A phenylalanine lies open on a strand of this target, with isoleucine, valine and leucine side chains around it. Together they make a greasy patch, bordered by loops rich in glycine, serine, asparagine and charged residues. The target is a DUF333 domain-containing protein from Myxococcota, and the binder is a nanobody, which reaches it with three variable loops, the CDRs. Structures and binding outcomes here are both computed, the outcomes being judged from the modelled interfaces; nothing has been measured in a lab.

Target sequence: MIRWNTLSVAVLIVAGSLLACKKSPKGGEARPAVGSCDMRSGAASGGSSICIDFHKEPNAKVREICSPSSGYILSTTPCNRAGSLGGCASENLTNWYYPSTRHSKPDDVEKECGSGKDLVRP

Starting nanobody: QVQLQESGGGLVQAGGSLRVSCAASGRTSNILYMAWFRQAPGKEREFLAAMFSNGRTEYGDSVRGRFTISRDYAKNSVDLQLDGLRPEDTAVYYCAALALDDDGDELTPTEYWGQGTQVTVSS

Modelled complex:
């Protein structure tokens, strides 16, 4: 027989408040990257803020596209994930999304991934 | 796989304006930039403007100052505003996108093209 008293009621209220405030972070762990294409450089108002991690060495055609003439920065290091809202991963790349007009919260990144990519945490 | 659909073409008098729109659907998250081109009969396809995913824009020399590329997030489209139209602007206007496609084996830069929309400028 369960007995309730003033302390039991207070504990339930606190527990309920904690459950309402917190959820486990969505998404899996980020995968190792061997390089990146930072598309945030030279950004204009209203654009998306994205950095692409490469999980496999990019070929010459991919390197050509990620070039200073496009305003993009090719690197042999992974994207800096500080401030990222989350990522959308496929086999050979992860798109890291940062705050912008298009993406202001982690749920916006999850919607972006819905076309067959895996949500990953920064 | 990206699908592009142009709209907004038509007939307009010289000096007039039109707005053409390009809606992208499918796996659009890997698009690096979208661009507008045009082609008149018997002429080479001409670059008009590009919108990069970070919002940066570029224009072809012949249309700089008259055409304006913009993004419409409500319609999920990249639009080209055509002002000060002249008979020589008569052409089919094409939308294109460059995407990084991931097929599981490698990343492949792929060009996608719309079917075009006719713009006709009368004297």
């Amino acid at each position: 027989m369960i007995r309730w008293n003033t302390l039991s009621v207070a504990v339930l209220i606190v527990a309920g408040s904690l459950l309402a405030c917190k959820k486990s972070p969505k998404g899996g762990e980020a995968r190792p990257a061997v390089g990146s294409c930072d598309m945030r450089s030279g950004a204009a108002s209203g654009g998306s803020s994205i950095c692409i991690d490469f999980h496999k060495e990019p070929n010459a055609k991919v390197r050509e596209i990620c070039s200073p003439s496009s305003g993009y920065i090719l690197s042999t290091t992974p994207c800096n994930r500080a401030g990222s809202l989350g990522g959308c991963a496929s086999e050979n790349l992860t798109n890291w999304y940062y705050p912008s007009t298009r993406h202001s919260k982690p749920d916006d990144v999850e919607k972006e991934c819905g076309s067959g990519k895996d949500l990953v945490r920064p | 796989q990206v699908q592009l659909q142009e709209s907004g073409g038509g007939l307009v008098q010289a000096g007039g304006s039109l707005r053409v729109s390009c809606a992208a659907s499918g796996r659009t998250s890997n698009i690096l930039y979208m661009a507008w081109f045009r082609q008149a009969p018997g002429k080479e396809r001409e670059f008009l403007a590009a919108m990069f995913s970070n919002g940066r824009t570029e224009y072809g020399d012949s249309v700089r100052g008259r055409f304006t590329i913009s993004r419409d997030y409500a319609k999920n489209s990249v639009d080209l505003q055509l002002d000060g139209l002249r008979p020589e602007d008569t052409a089919v206007y094409y939308c294109a996108a460059l995407a990084l496609d991931d097929d599981g084996d490698e990343l492949t830069p792929t060009e996608y093209w719309g079917q075009g929309t006719q713009v006709t400028v009368s004297s």

Residue numbers simply count along each chain, so they differ from the usual antibody schemes. The phenylalanine is the target's Phe54, with Ile52, Val62, Ile65 and Leu93 nearby. In the starting model, the binder's CDR3 covers this patch with Leu98, Leu100, Leu107 and Pro109, while its Asp102 hydrogen-bonds to the target's Ser90 and Asn92. CDR1 and CDR2 meet the polar loops around it. Each mutant below is compared with the parent, the best design so far.

The first mutant carries Asp105→Pro, in CDR3. It is predicted to be a stronger binder than the parent. Asp105 makes a backbone hydrogen bond to the target's Lys56; Pro105 only brushes that lysine, and the whole pose shifts. The contacts don't explain the gain, though proline's stiffening of the loop may contribute. Pro105 is carried forward.

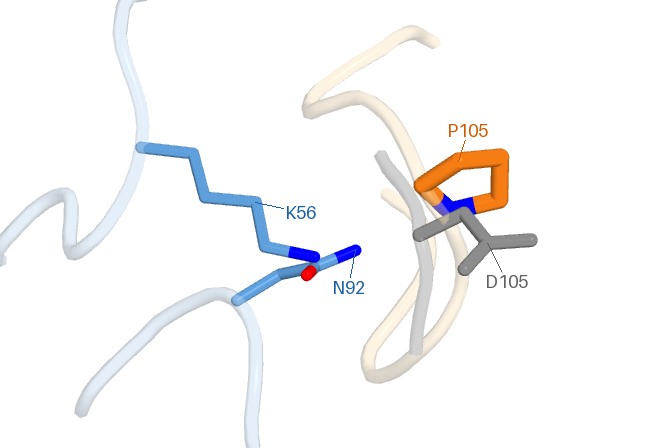
Asp105→Pro, with the old side chain in gray, the new one in orange and the target's Lys56 and Asn92 in blue. Each close-up shows one of several predicted models, with close polar atoms joined by dashes; the text counts only contacts that most of the models share.

Introduced into the new parent, Leu107→Phe produces a large predicted loss in binding to the target. Leu107 sits in CDR3 against the target's Phe54, Lys56 and Pro58. Phe107 keeps all three and adds Val62 and Asn92, so the contact list gives no warning. The likeliest reason is size: the bulkier ring may fit poorly here. The parent keeps Leu107.

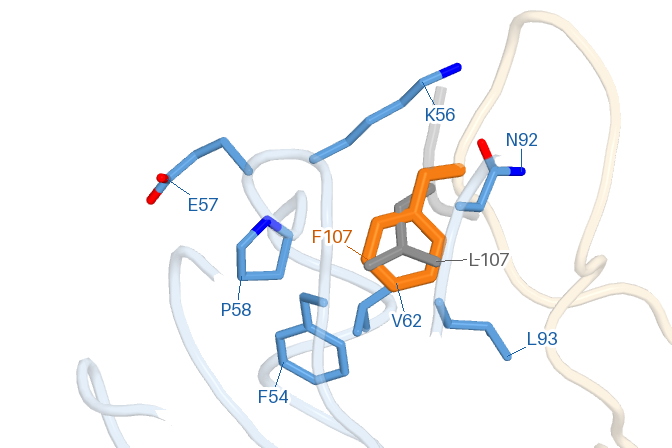
Leu107→Phe beside the target's Phe54, Lys56, Pro58, Val62 and Leu93.

Predicted affinity for the Leu100→Arg mutant goes down sharply. In the parent, this CDR3 leucine nestles against the target's Ile52, Val62 and Leu93. With arginine there, the model can't settle on a reliable way to dock the binder. A charged side chain probably doesn't suit such a greasy spot. Leu100 stays.

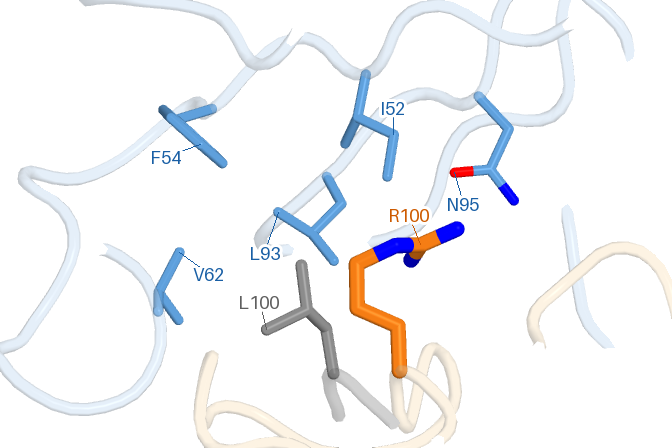
Leu100→Arg near the target's Ile52, Phe54, Val62 and Leu93.

Pro105→Thr returns to the position changed first, and the mutant is predicted to be a weaker binder than the parent. Thr105 regains the backbone hydrogen bond to the target's Lys56 that Asp105 made. Neither residue ranks as high as proline, so that bond seems to count for less than it appears to. Again, a stiffer loop is only a possible reason. Proline remains.

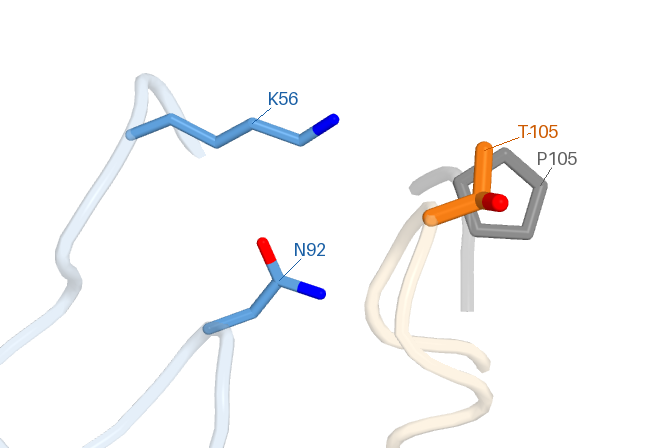
Pro105→Thr with the target's Lys56 and Asn92.

Introduced into the parent, Leu107→Tyr produces a predicted loss in binding, though a smaller one than phenylalanine did. Tyr107 touches everything Leu107 does, reaches Val62, Asn92 and Leu93 as well, and hydrogen-bonds to the backbone of the target's Lys56. More contacts again fail to help, which fits the idea that an aromatic ring is too large here. The parent is unchanged.

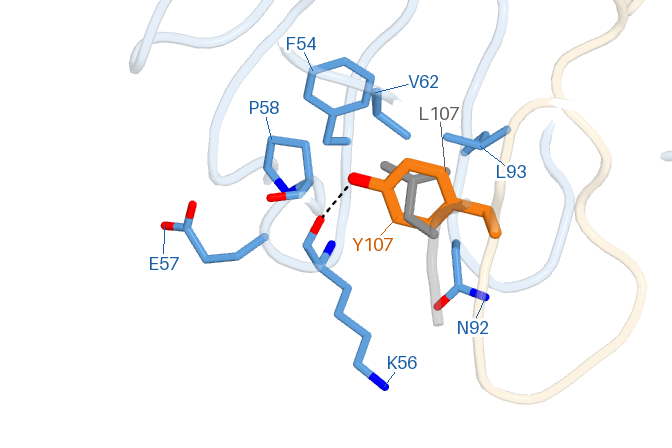
Leu107→Tyr among the target's Phe54, Lys56, Pro58, Val62, Asn92 and Leu93.

Predicted affinity for the Leu100→Tyr mutant drops a long way. Tyr100 holds on to the target's Ile52, Val62 and Leu93 and even gains Phe54. Contact alone can't account for the loss; the larger, more polar side chain may simply suit this greasy site less well than leucine. Leu100 is kept.

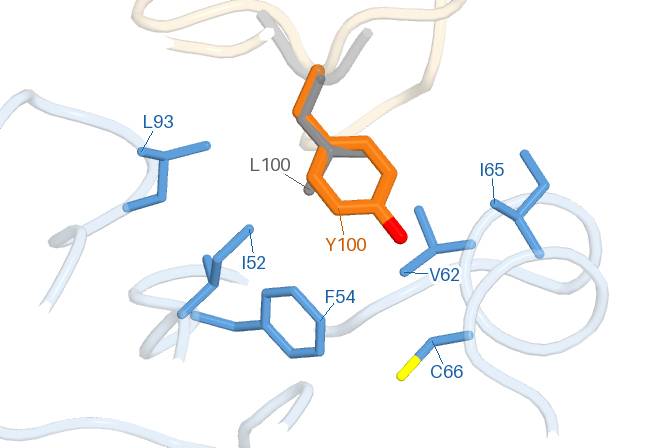
Leu100→Tyr with the target's Ile52, Phe54, Val62, Ile65 and Leu93.

The Asp103→Ser mutant is predicted to be a weaker binder than the parent. Asp103, in CDR3, hydrogen-bonds to the backbone of the target's Glu91 and makes a backbone hydrogen bond to Asn92, despite sitting near Glu91's matching negative charge. Ser103 has no steady contact with the target. Its small side chain probably offers too little to hold this part of the loop in place. The parent keeps Asp103.

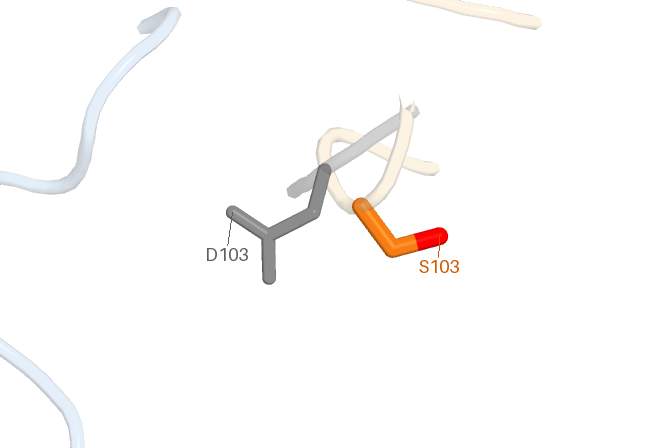
Asp103→Ser, with the old binder laid onto the new pose; no target residue is close enough to be drawn.

Introduced into the parent, Ser29→Lys/Phe52→Leu produces a large predicted loss in binding. In CDR1, Ser29 hydrogen-bonds to the target's Asn95 and Tyr97, while Lys29 swaps both for the backbone of Glu112. In CDR2, Leu52 still rests on the target's Ser70 and Tyr72, just as Phe52 does. The new positive charge near the target's Lys117 is a plausible problem, but the two substitutions came together and can't be judged separately. Neither is kept.

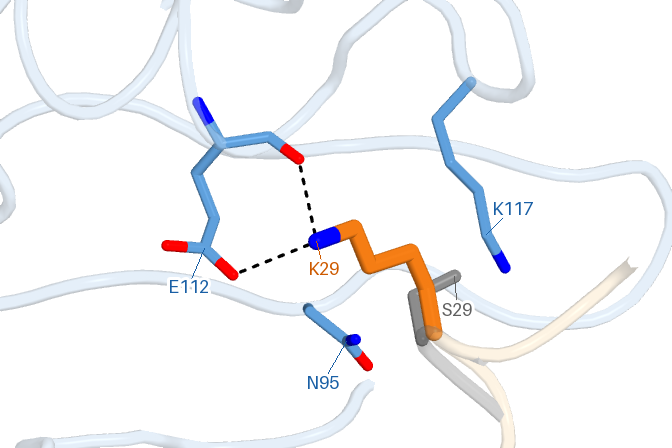
Ser29→Lys near the target's Asn95, Glu112 and Lys117, with the old binder laid onto the new pose.

Predicted affinity for the Asp103→Tyr mutant stays about the same. Unlike serine, Tyr103 still lies against the target's Glu91 and keeps the backbone hydrogen bond to Asn92, and it adds a hydrogen bond to the backbone of Gly116. Its larger side chain probably holds the contact that serine gives up. The parent still carries Asp103.

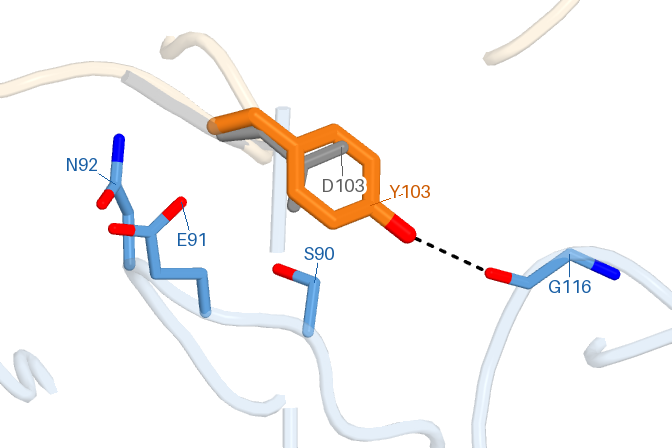
Asp103→Tyr with the target's Ser90, Glu91, Asn92 and Gly116, with the old binder laid onto the new pose.

The Glu58→Asp mutant is predicted to be about equal to the parent in binding. Glu58, in CDR2, only grazes the target's Ser69, and Asp58 has no steady contact at all. The charge is the same and little was at stake, so a flat result is unsurprising. Glu58 stays.

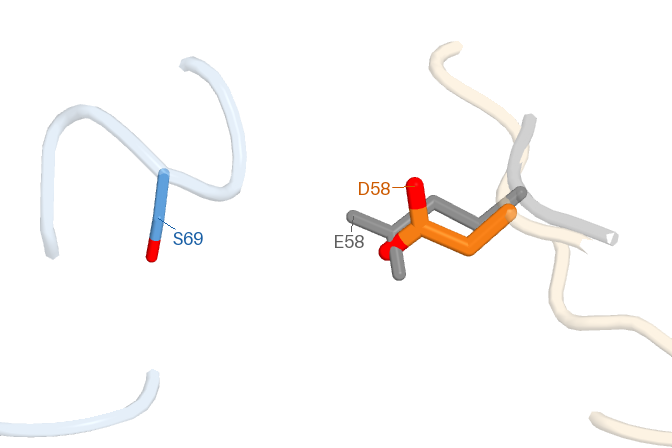
Glu58→Asp near the target's Ser69.

Introduced into the parent, Ile31→Tyr produces almost no predicted change in binding. Ile31 sits at the margin of CDR1, just grazing the target's Met39, and Tyr31 makes no steady contact. Some neighboring contacts shift, with no clear net effect. The parent keeps Ile31.

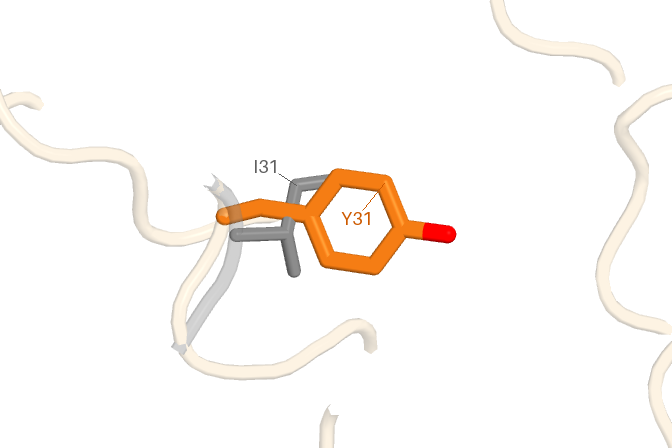
Ile31→Tyr; no target residue is close enough to be drawn.

Predicted affinity for the Ser29→Gln mutant stays about the same. Ser29's hydrogen bonds to the target's Asn95 and Tyr97 give way to glancing touches on those two and on Ile50, Glu112 and Lys117. The contacts alone would suggest a loss. Glutamine is neutral, though, so it brings no charge near Lys117. Serine stays in place.

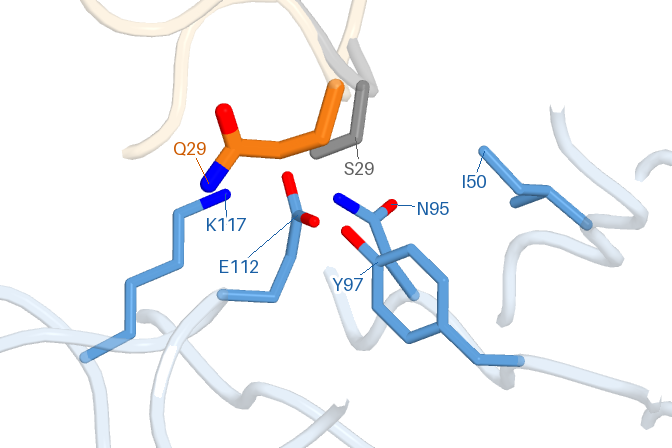
Ser29→Gln with the target's Ile50, Asn95, Tyr97, Glu112 and Lys117.

The Arg56→Val mutant is predicted to be a stronger binder than the parent. Arg56, in CDR2, hydrogen-bonds to the backbone of the target's Ser69 and lies against Ser70. Val56 gives up the hydrogen bond but keeps the contact with Ser70. A small, uncharged side chain may simply be easier to accommodate here. Val56 joins Pro105 in the new parent.

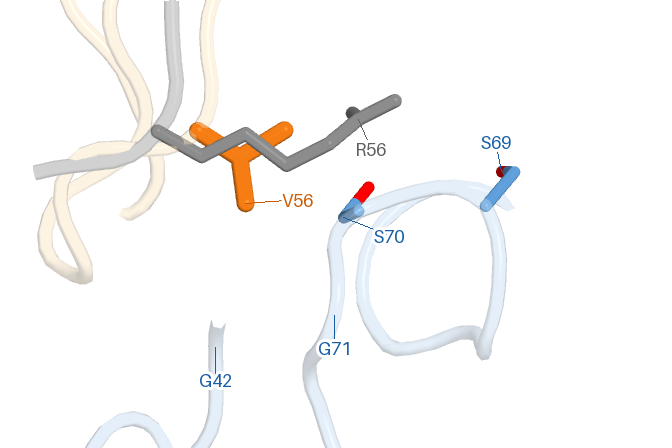
Arg56→Val beside the target's Gly42, Ser69, Ser70 and Gly71.

Introduced into this parent, Asp103→Phe/Thr108→Ser produces no clear predicted change in binding. Phe103 rests on the target's Glu91 and keeps the backbone hydrogen bond to Asn92, much as Tyr103 did. Ser108, like Thr108, only skims the target's Asn59 and Val62. The pair can't be separated, but neither position loses its own contacts. Both original residues stay.

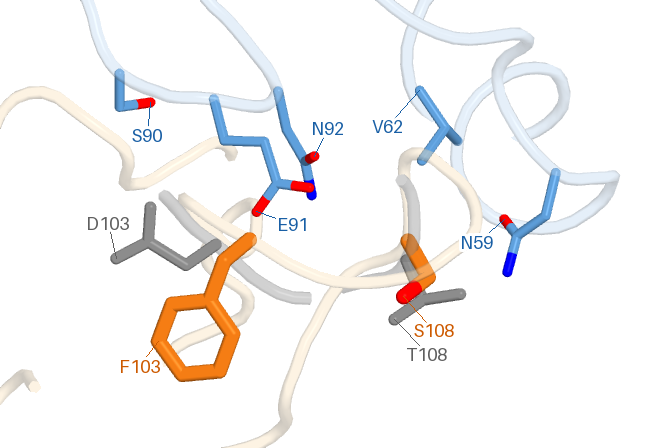
Asp103→Phe/Thr108→Ser with the target's Asn59, Val62, Ser90, Glu91 and Asn92.

Predicted affinity for the Glu106→Ile mutant goes down. Glu106, in CDR3, makes a backbone hydrogen bond to the target's Asn92; Ile106 merely skims Asn92 and Lys56. A greasy side chain probably gains little beside these polar neighbors. Glu106 remains.

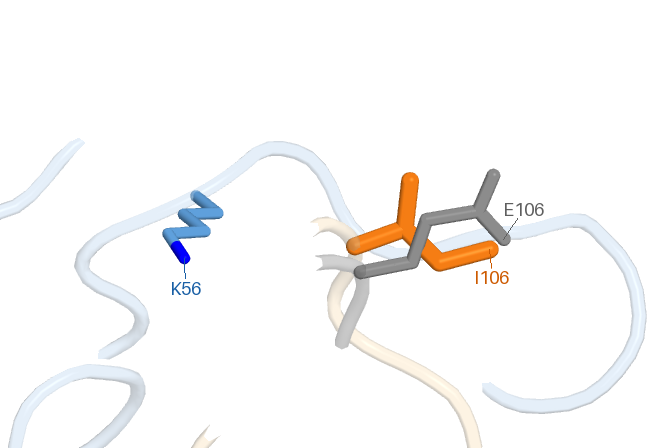
Glu106→Ile near the target's Lys56.

The Ser29→Arg mutant is predicted to be a much weaker binder than the parent. Arg29 still hydrogen-bonds to the target's Asn95, but the contacts with Tyr97 and Glu112 disappear. So do two contacts made elsewhere with the target's Lys117: a hydrogen bond from Asn30 and a salt bridge from Asp102. Repulsion between the new positive charge and Lys117 is a reasonable inference, and neutral glutamine showed no such drop. Ser29 is retained.

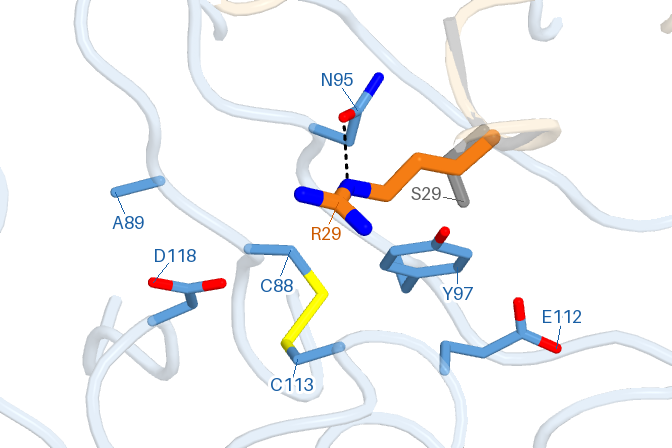
Ser29→Arg near the target's Cys88, Asn95, Tyr97 and Glu112, with the old binder laid onto the new pose.

Introduced into the parent, Asn54→Ser/Asp103→Lys produces a predicted gain in binding. In CDR2, Ser54 keeps Asn54's hydrogen bond to the backbone of the target's Ser70, loses the one to Ser41, and touches Gly71 as well as Tyr72. In CDR3, Lys103 lies against Glu91 and keeps the backbone hydrogen bond to Asn92. Replacing a negative charge with a positive one beside Glu91 is an appealing reason, but no mutant separates the two substitutions. Both are carried forward.

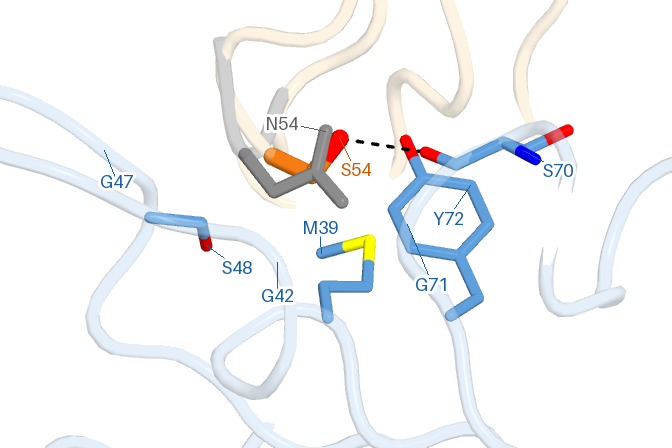
Asn54→Ser with the target's Met39, Ser48, Ser70, Gly71 and Tyr72.

Predicted affinity for the Leu107→Lys mutant falls steeply. Leu107 touches the target's Phe54, Lys56, Pro58 and Val62, and its backbone pairs with Glu57 and Asn59. With lysine, the model offers no dependable placement of the binder. A positive charge beside Phe54, Val62 and Lys56 is probably unwelcome. The parent stands.

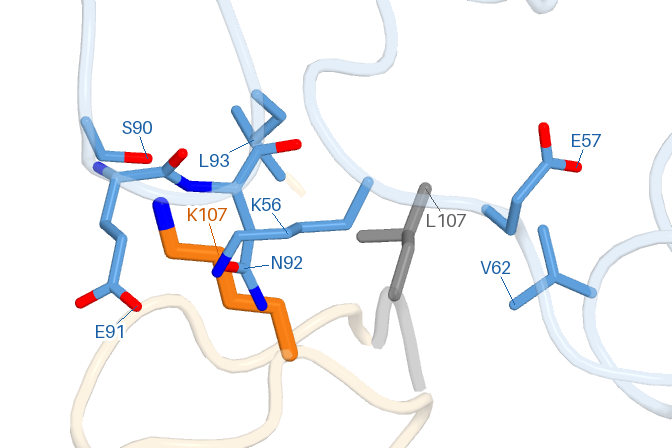
Leu107→Lys near the target's Lys56, Val62, Glu91, Asn92 and Leu93, with the mutant laid onto the earlier design's pose.

The best design overall is therefore the one carrying Asp105→Pro, Arg56→Val, Asn54→Ser and Asp103→Lys. It is predicted to bind far better than the starting nanobody, with a confidently modelled interface.

Final design: QVQLQESGGGLVQAGGSLRVSCAASGRTSNILYMAWFRQAPGKEREFLAAMFSSGVTEYGDSVRGRFTISRDYAKNSVDLQLDGLRPEDTAVYYCAALALDDKGPELTPTEYWGQGTQVTVSS

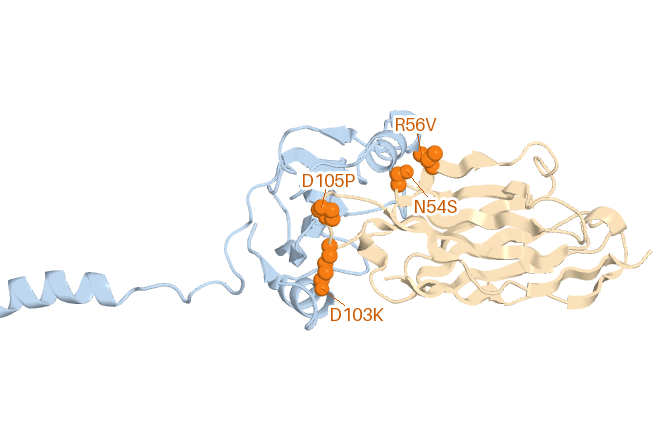
The whole final complex, with the target in pale blue, the binder in pale orange and the side chains that differ from the start as orange spheres.

What does this target want from a binder? The predictions favor leucine at binder positions 100 and 107, where CDR3 meets the greasy patch around the target's Phe54, Val62 and Leu93. Every replacement tried there, aromatic or charged, lowers predicted binding, even when the modelled contacts increase. Filling this patch is a matter of fit as well as contact.

Next to it, the target's Ser90, Glu91 and Asn92 call for polar partners. Asp102 serves them throughout, and Glu106 is better left alone than turned into isoleucine. Position 103 seems to need a side chain that keeps hold of Glu91 and Asn92. Tyrosine holds level there, as does phenylalanine alongside a second change, while serine falls short. Lysine appears in the best design, but its share of the gain is unknown because Asn54→Ser came with it.

Position 29, near the target's Asn95 and Lys117, favors a small or neutral polar residue. Arginine is strongly disfavored, and lysine also does badly, though only in company with another change. Proline at 105 outranks both aspartate and threonine, and valine at 56 outranks arginine, even though each gives up a hydrogen bond. Positions 31 and 58 tolerate the changes tried and offer little leverage. The broad advice is to keep the leucines, keep positive charge away from Lys117, and not to judge a substitution by its contact count alone.